Side-chain changes in an antibody Fv against a Streptosporangiales regulatory protein

The target, a regulatory protein from Streptosporangiales: MRNIPVDLSALTFVCVSPPRPKLVNQETGEVKTDRNGQTVFTVGLSAADAMGRVDLLNVAVVGDQSVTIGEVVTPVGLVAFPWEAVLGGEKRWGVAYRADRIAPVSAVAPPPASASSGSSDSSAAAGVA

The starting antibody Fv: VH: EVQLVESGGGLVQPGGSLRLSCAASGFSFSSDWMSWVRQAPGKGLEWVASIWPEYGSTDYADSVKGRFTISADTSKNTAYLQMNSLRAEDTAVYYCARKDDIYHGMDLWGQGTLVTVSS VL: DIQMTQSPSSLSASVGDRVTITCRASQDIYRELAWYQQKPGKAPKLLIYSASRLDSGVPSRFSGSGSGTDFTLTISSLQPEDFATYYCQQKYDSPLTFGQGTKVEIK

The predicted pose of the binder on its target:
Amino acid sequence: MRNIPVDLSALTFVCVSPPRPKLVNQETGEVKTDRNGQTVFTVGLSAADAMGRVDLLNVAVVGDQSVTIGEVVTPVGLVAFPWEAVLGGEKRWGVAYRADRIAPVSAVAPPPASASSGSSDSSAAAGVA
Amino acid sequence: EVQLVESGGGLVQPGGSLRLSCAASGFSFSSDWMSWVRQAPGKGLEWVASIWPEYGSTDYADSVKGRFTISADTSKNTAYLQMNSLRAEDTAVYYCARKDDIYHGMDLWGQGTLVTVSS
Amino acid sequence: DIQMTQSPSSLSASVGDRVTITCRASQDIYRELAWYQQKPGKAPKLLIYSASRLDSGVPSRFSGSGSGTDFTLTISSLQPEDFATYYCQQKYDSPLTFGQGTKVEIK
């Protein structure tokens, strides 16, 4: 099976569902954690192309994300993982999505200060990609 | 403490069968990839099989496809490798490893269990 | 199958040296690459994932770089505990292939 990096350059993403803990067991309420015990969240995004076609994605990400419904975002490191299985004797398939983080496009929250030496360009602070 | 412990290795004749177990403790692996990776004596690492219990998805190296079966029992927090029609080239230390699907790495490994296939 | 070629296959170095190990994929694997350290008689240990991200608890003297087909592991100042065999692994497509390994030995 293949991990498919998503080309973001032709897509616009908007948060349509706030970050929520990803459940691994709906009956017990057990949440998914990473190897460090941090909670995995799911964020709902709309993905629109230049033709106006829109897809809805549930994107897994480690840690709470500071995004709200309606924000234009960049799902940094977005990867699609197509899966298939036999569950209860039936073939099933889907696509799982994950990202490293969900960054607000309009709020150019700087990365750690160590990255600032090359970021004196004021255009980056204005939401220019 | 977070760990993986393999068991079930041993000496077996060609054509024989063996079942390896990988017991996880300190975490639930139901949403992680669990993998078997083997290392023949003096050789490098070879991926064998993986399971993603959340979806029931499995994948196999071509060299073992049709002979080996990976499975998981999430209620026992244990993964298994059923090895059938064993060959001399299957002789190796078998490691189980957790692959965190978020970080894309095998971040937790057991100590391994030796499988020797010899007449 | 995606083949991973490491270079060099072995090297000798002294404590304090900068060590560089390369890994080349036979096709584009984006950043779906991990680096592992293995000491004799021990299981591999994850060092770097997603080509450049250090695993938790890994010393900052380790760094990874690259994308696409060409990747590098660097140890900025070799320490006595760093003498081991290092493997790269691609996770882009099955089979999940490893490089052949690079043995780092005491000079």

The site included the target's N-terminal residues M1 to P5, a hydrophobic strand surface (V62, F81, W83, A96), charged loop residues (K22, K32, D34, R35), and the strand residues R98 and D100. Binder residues are marked HC for heavy chain or LC for light chain, and are numbered sequentially along each chain. All structures and binding outcomes here came from prediction, and none was measured.

HC D100K + LC Y30W was a predicted regression from the starting design. HC D100 had only grazed target D34 and R35, while LC Y30 had rested on target P5. The variant could not be placed reliably, so its contacts were unknown. A lysine near target R35 may have been repelled, but the tryptophan could also have been responsible.

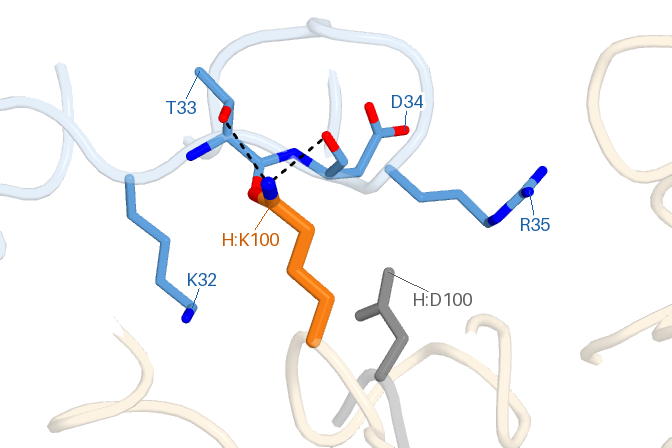
HC D100K near target K32, T33, D34 and R35, with the old side chain gray, the new one orange and target residues blue. Here and below, any dashes link polar atoms that lie close in one sampled model; the discussion ignores those that don't recur across predictions.

The HC Y55H variant showed improved predicted binding and became the working design. Both rings lay against target W83 from CDR-H2. With histidine, HC W52 also reached W83, although LC E32 lost its packing on target N3. The smaller ring may have left room for the two tryptophans to meet.

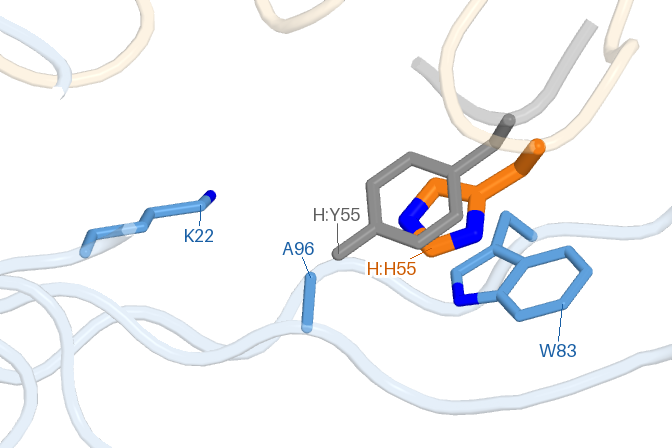
HC Y55H with target K22, W83 and A96.

With HC S31W + W52N + D100H in place, the binder was predicted to fall far below the working design. HC S31 had hydrogen-bonded to target K32, HC W52 had covered target F81, W83 and A96, and HC D100 had sat at the edge of the interface. No dependable arrangement emerged for the variant. Taking a large ring off the hydrophobic surface was a plausible cause, though it was not tested alone.

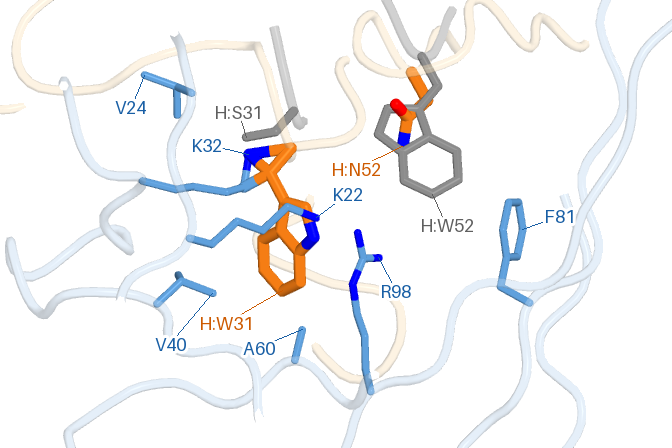
HC S31W + W52N with target K22, V24, K32 and F81.

Introduced into the working design, HC S31L + S57A + Y103W produced a predicted gain in binding and was kept. In CDR-H1, L31 traded the hydrogen bond to target K32 for packing across target K22, V24 and K32. HC A57 stayed on target M1 but lost a hydrogen bond to the target E84 backbone. In CDR-H3, W103 lay on target R98, A99 and D100, whereas tyrosine had engaged target D34 and R35. Together, the new packing seemed to outweigh the lost hydrogen bonds.

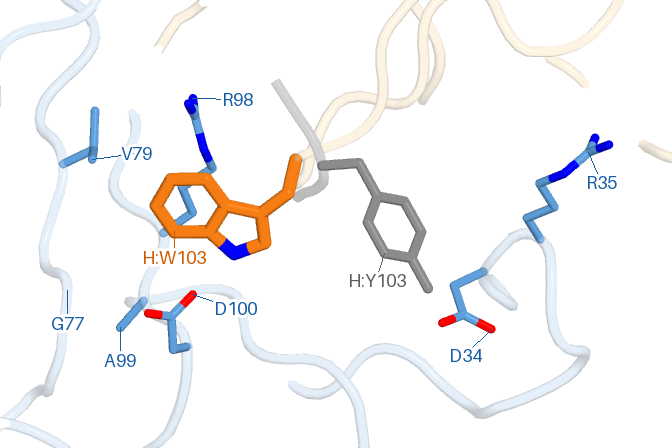
HC Y103W with target D34, R35, R98, A99 and D100.

HC I102L + LC K91V was a computed improvement, and both changes were carried forward. HC I102 had touched target V62; leucine instead met target V40 and R98 and made a backbone hydrogen bond to the latter. In CDR-L3, valine kept the backbone hydrogen bond to target N3 while removing a positive charge near target R98. Better fit, less repulsion or both could have helped.

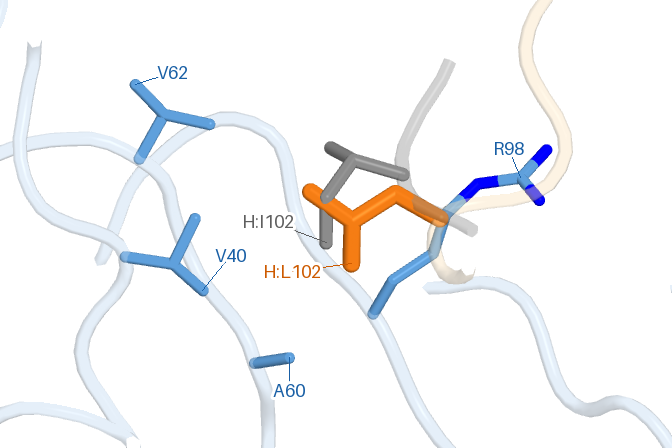
HC I102L with target V40, A60, V62 and R98.

The HC R98E + LC S56T + LC Y92V variant showed reduced predicted binding and was dropped. HC E98 removed a like charge near target R35 but found no steady partner, and LC T56 gained a hydrogen bond to target N36. LC V92 kept its backbone pairing with target N3 but lost other hydrogen bonds there and the packing on target R2, which may have outweighed those benefits.

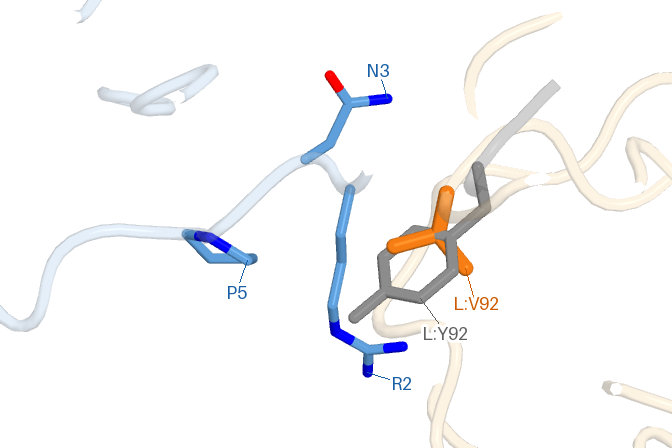
LC Y92V with target R2, N3 and P5.

With HC W52I + D59L, the binder was predicted to underperform the working design by a wide margin. Of target F81, W83 and A96, isoleucine retained only F81. HC L59 still touched target M1 but could not hydrogen-bond to its backbone as aspartate had, and HC W33 lost M1. The result again suggested that this surface suited a broad aromatic ring at HC 52.

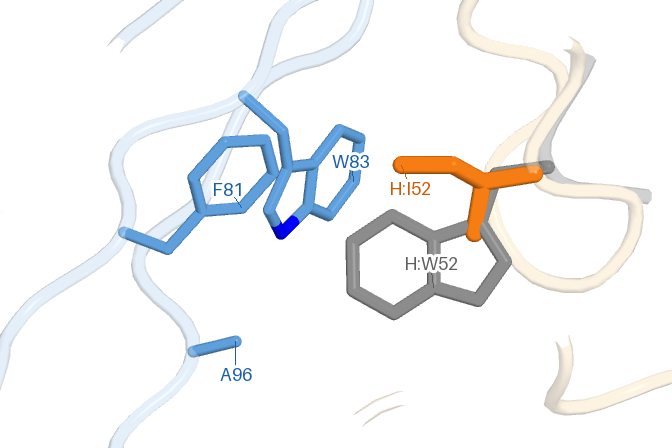
HC W52I with target F81, W83 and A96.

LC R31K + D55N produced no net change in predicted binding and was not adopted. Lysine preserved the salt bridge to target D100 without arginine's closeness to target R98. Asparagine gave up the salt bridge to target R35, while LC Y49 gained packing there. These effects may have cancelled.

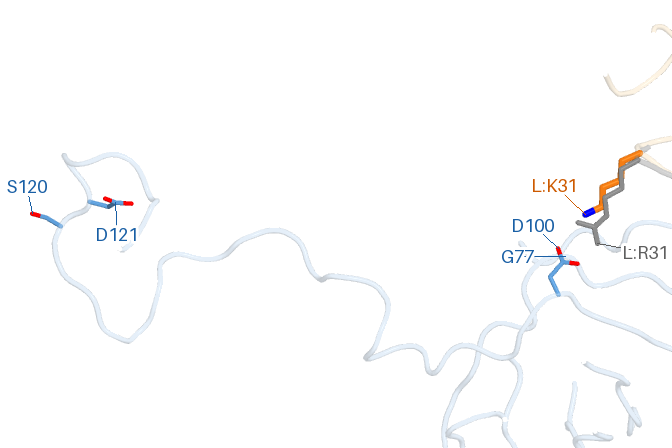
LC R31K with target G77, D100, S120 and D121.

LC L33F was computed to be about level with the working design, which stayed as it was. Neither side chain at this CDR-L1 position touched the target steadily. The binder shifted and HC L102 lost its backbone hydrogen bond to target R98, at no evident cost.

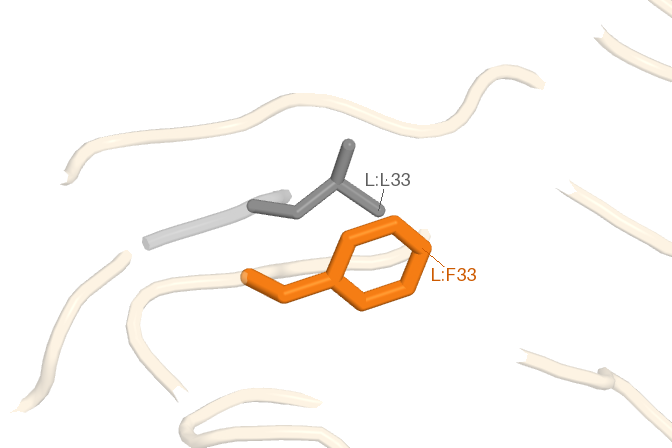
LC L33F, with no target residue near enough to draw.

The HC L102V + LC Y30R + LC R31P variant showed greatly reduced predicted binding. HC V102 met target F81 in place of target V40 and R98. LC R30 still lay on target P5, but LC P31 lost the salt bridge to target D100, and target R98 switched its salt bridge from LC E32 to HC D101. The shorter valine and the rigid proline could each have upset this region.

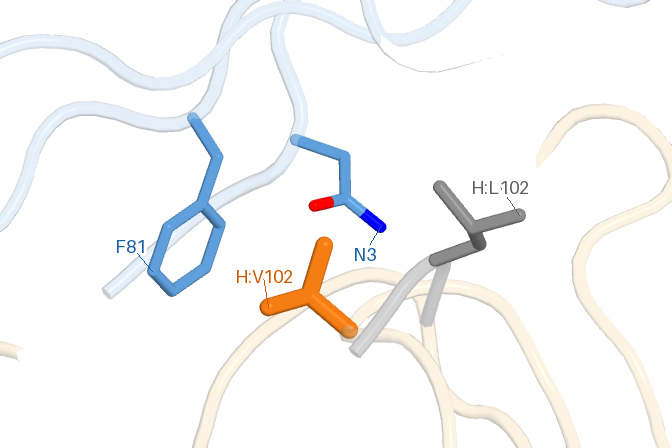
HC L102V with target N3 and F81, the old binder overlaid on the new pose.

With HC L31W alone, the modelled binder underperformed the working design. Tryptophan kept leucine's contacts with target K22, V24 and K32 and added target L23. The contacts did not explain the loss: touching more of the target was no guarantee of a gain.

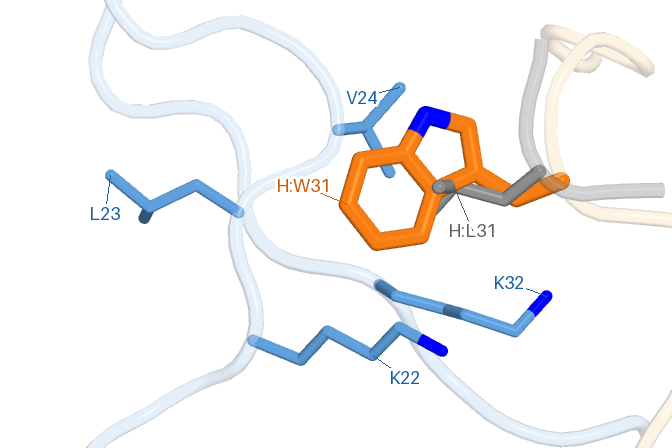
HC L31W with target K22, L23, V24 and K32.

Introduced into the working design, HC L102F + LC R31S produced a loss in predicted binding. Phenylalanine added target A60, V61 and V62 to leucine's partners, and the backbone hydrogen bond to target R98 passed to HC D101. Serine lost the salt bridge to target D100. Either that loss or the ring's bulk may have offset the extra packing.

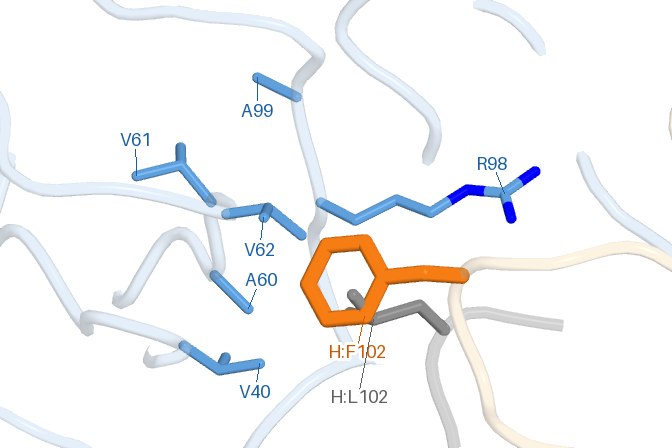
HC L102F with target V40, A60, V61, V62 and R98.

HC W103Y + LC V91W + LC S94N was a predicted regression. HC W103 had by then settled against target N3, F81, A96 and R98, whereas tyrosine returned to target D34 and R35. Both LC positions kept their backbone hydrogen bonds, to target N3 and M1 respectively. Leaving the hydrophobic surface probably mattered, although a cost from the LC changes could not be excluded.

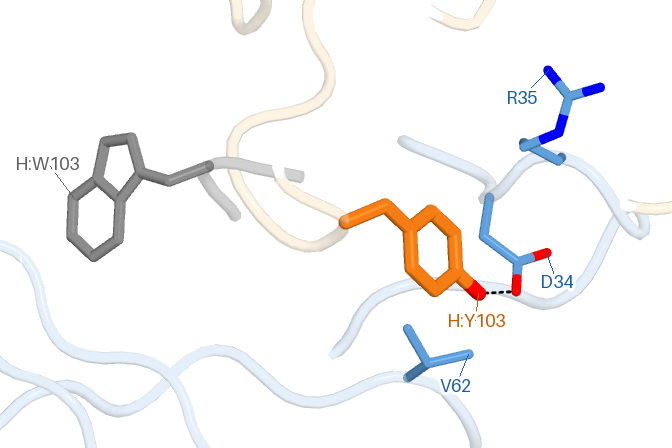
HC W103Y with target D34, R35 and V62, the old binder overlaid on the new pose.

The HC L102P + LC Y92F + LC S94E variant showed much weaker predicted binding. LC F92 retained most of tyrosine's contacts with target R2 and N3, and LC E94 kept the backbone pairing with target M1 while adding contact there. HC P102 left target V40 and R98 for F81 and lost the backbone hydrogen bond. Proline, which constrains a loop and lacks an amide hydrogen, was the likeliest cause.

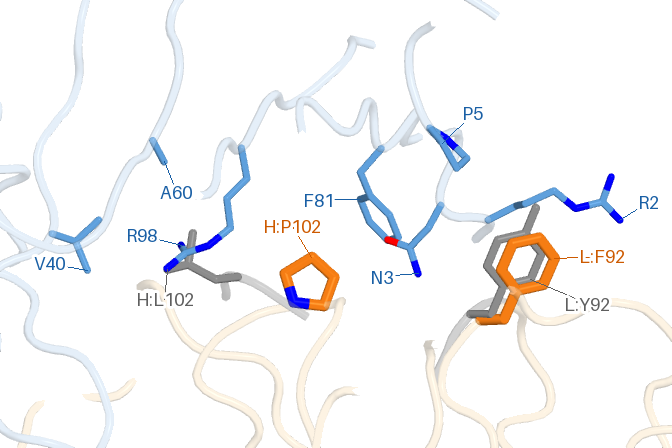
LC Y92F + HC L102P with target R2, N3, V40, F81 and R98.

With HC D101S in place, the binder was predicted to outbind the working design, and replaced it. Serine gave up a salt bridge to target K22 and lay against target D34. HC D100 gained a salt bridge to target R35, HC R98 no longer sat close to that arginine, and HC L102 reached target V61 and V62. Removing a negative charge near target D34 may have let CDR-H3 seat better.

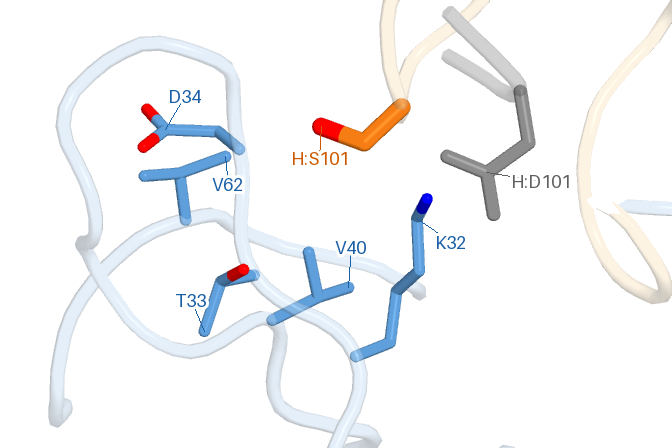
HC D101S with target K32, T33, D34, V40 and V62, the old binder overlaid on the new pose.

HC S101G produced a loss in computed binding, so serine stayed. Glycine lost the contact with target D34, HC D100 lost its salt bridge to target R35, and HC L102 left target V61. A small side chain apparently steadied the loop better than flexible glycine.

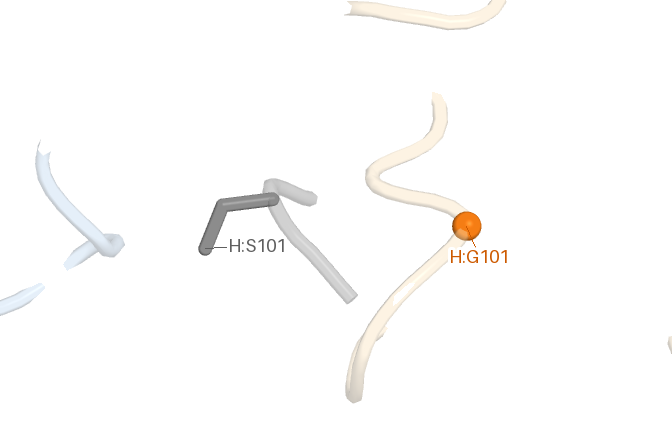
HC S101G, the old binder overlaid on the new pose, with no target residue near enough to draw.

HC P53V + T58I was a predicted improvement and was kept. Neither residue at HC 53 touched the target steadily, and HC I58 only brushed target M1 and E84, where threonine had brushed M1. HC S28 lost a hydrogen bond to target E30. The contacts did not account for the gain, which might have come from the shape of CDR-H2.

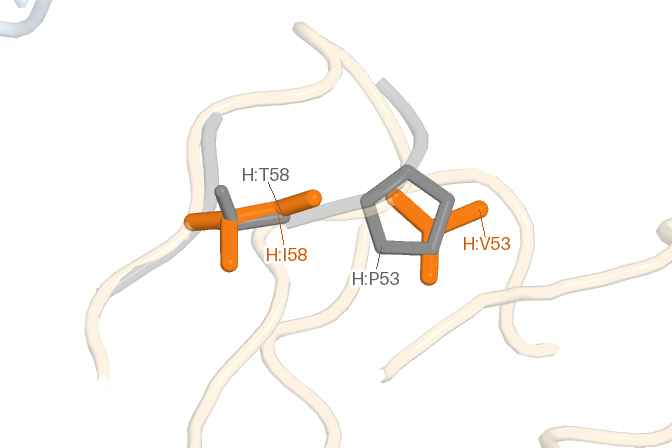
HC P53V + T58I, with no target residue near enough to draw.

The best design overall: VH: EVQLVESGGGLVQPGGSLRLSCAASGFSFSLDWMSWVRQAPGKGLEWVASIWVEHGAIDYADSVKGRFTISADTSKNTAYLQMNSLRAEDTAVYYCARKDSLWHGMDLWGQGTLVTVSS VL: DIQMTQSPSSLSASVGDRVTITCRASQDIYRELAWYQQKPGKAPKLLIYSASRLDSGVPSRFSGSGSGTDFTLTISSLQPEDFATYYCQQVYDSPLTFGQGTKVEIK

It carried HC S31L + P53V + Y55H + S57A + T58I + D101S + I102L + Y103W and LC K91V, and was predicted to bind far better than the starting design.

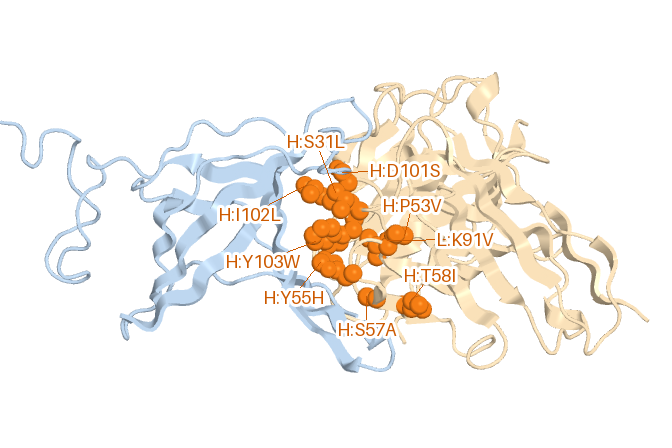
The final complex, with the target pale blue, the binder pale orange and side chains that differ from the start as orange spheres.

The predictions favored an aromatic center, with HC W33, W52 and W103 over target F81, W83 and A96, and the smaller HC H55 alongside. They favored leucine at HC 31 against target K22, V24 and K32, leucine at HC 102 against target A60 to V62 and R98, and a small neutral serine at HC 101. Around this center, the preferred design paired opposite charges: HC D32 and E54 with target K32 and K22, HC D100, HC D107 and LC D55 with target R35, LC E32 with target R98, and LC R31 with target D100. CDR-L3 held the target's N-terminus through backbone hydrogen bonds, with LC Y92 and D93 against target R2 and an uncharged residue at LC 91.

The predictions disfavored tryptophan at HC 31 and glycine at HC 101, each tested alone. The largest predicted losses came in variants that replaced HC W52 or put valine or proline at HC 102, although other changes always accompanied these.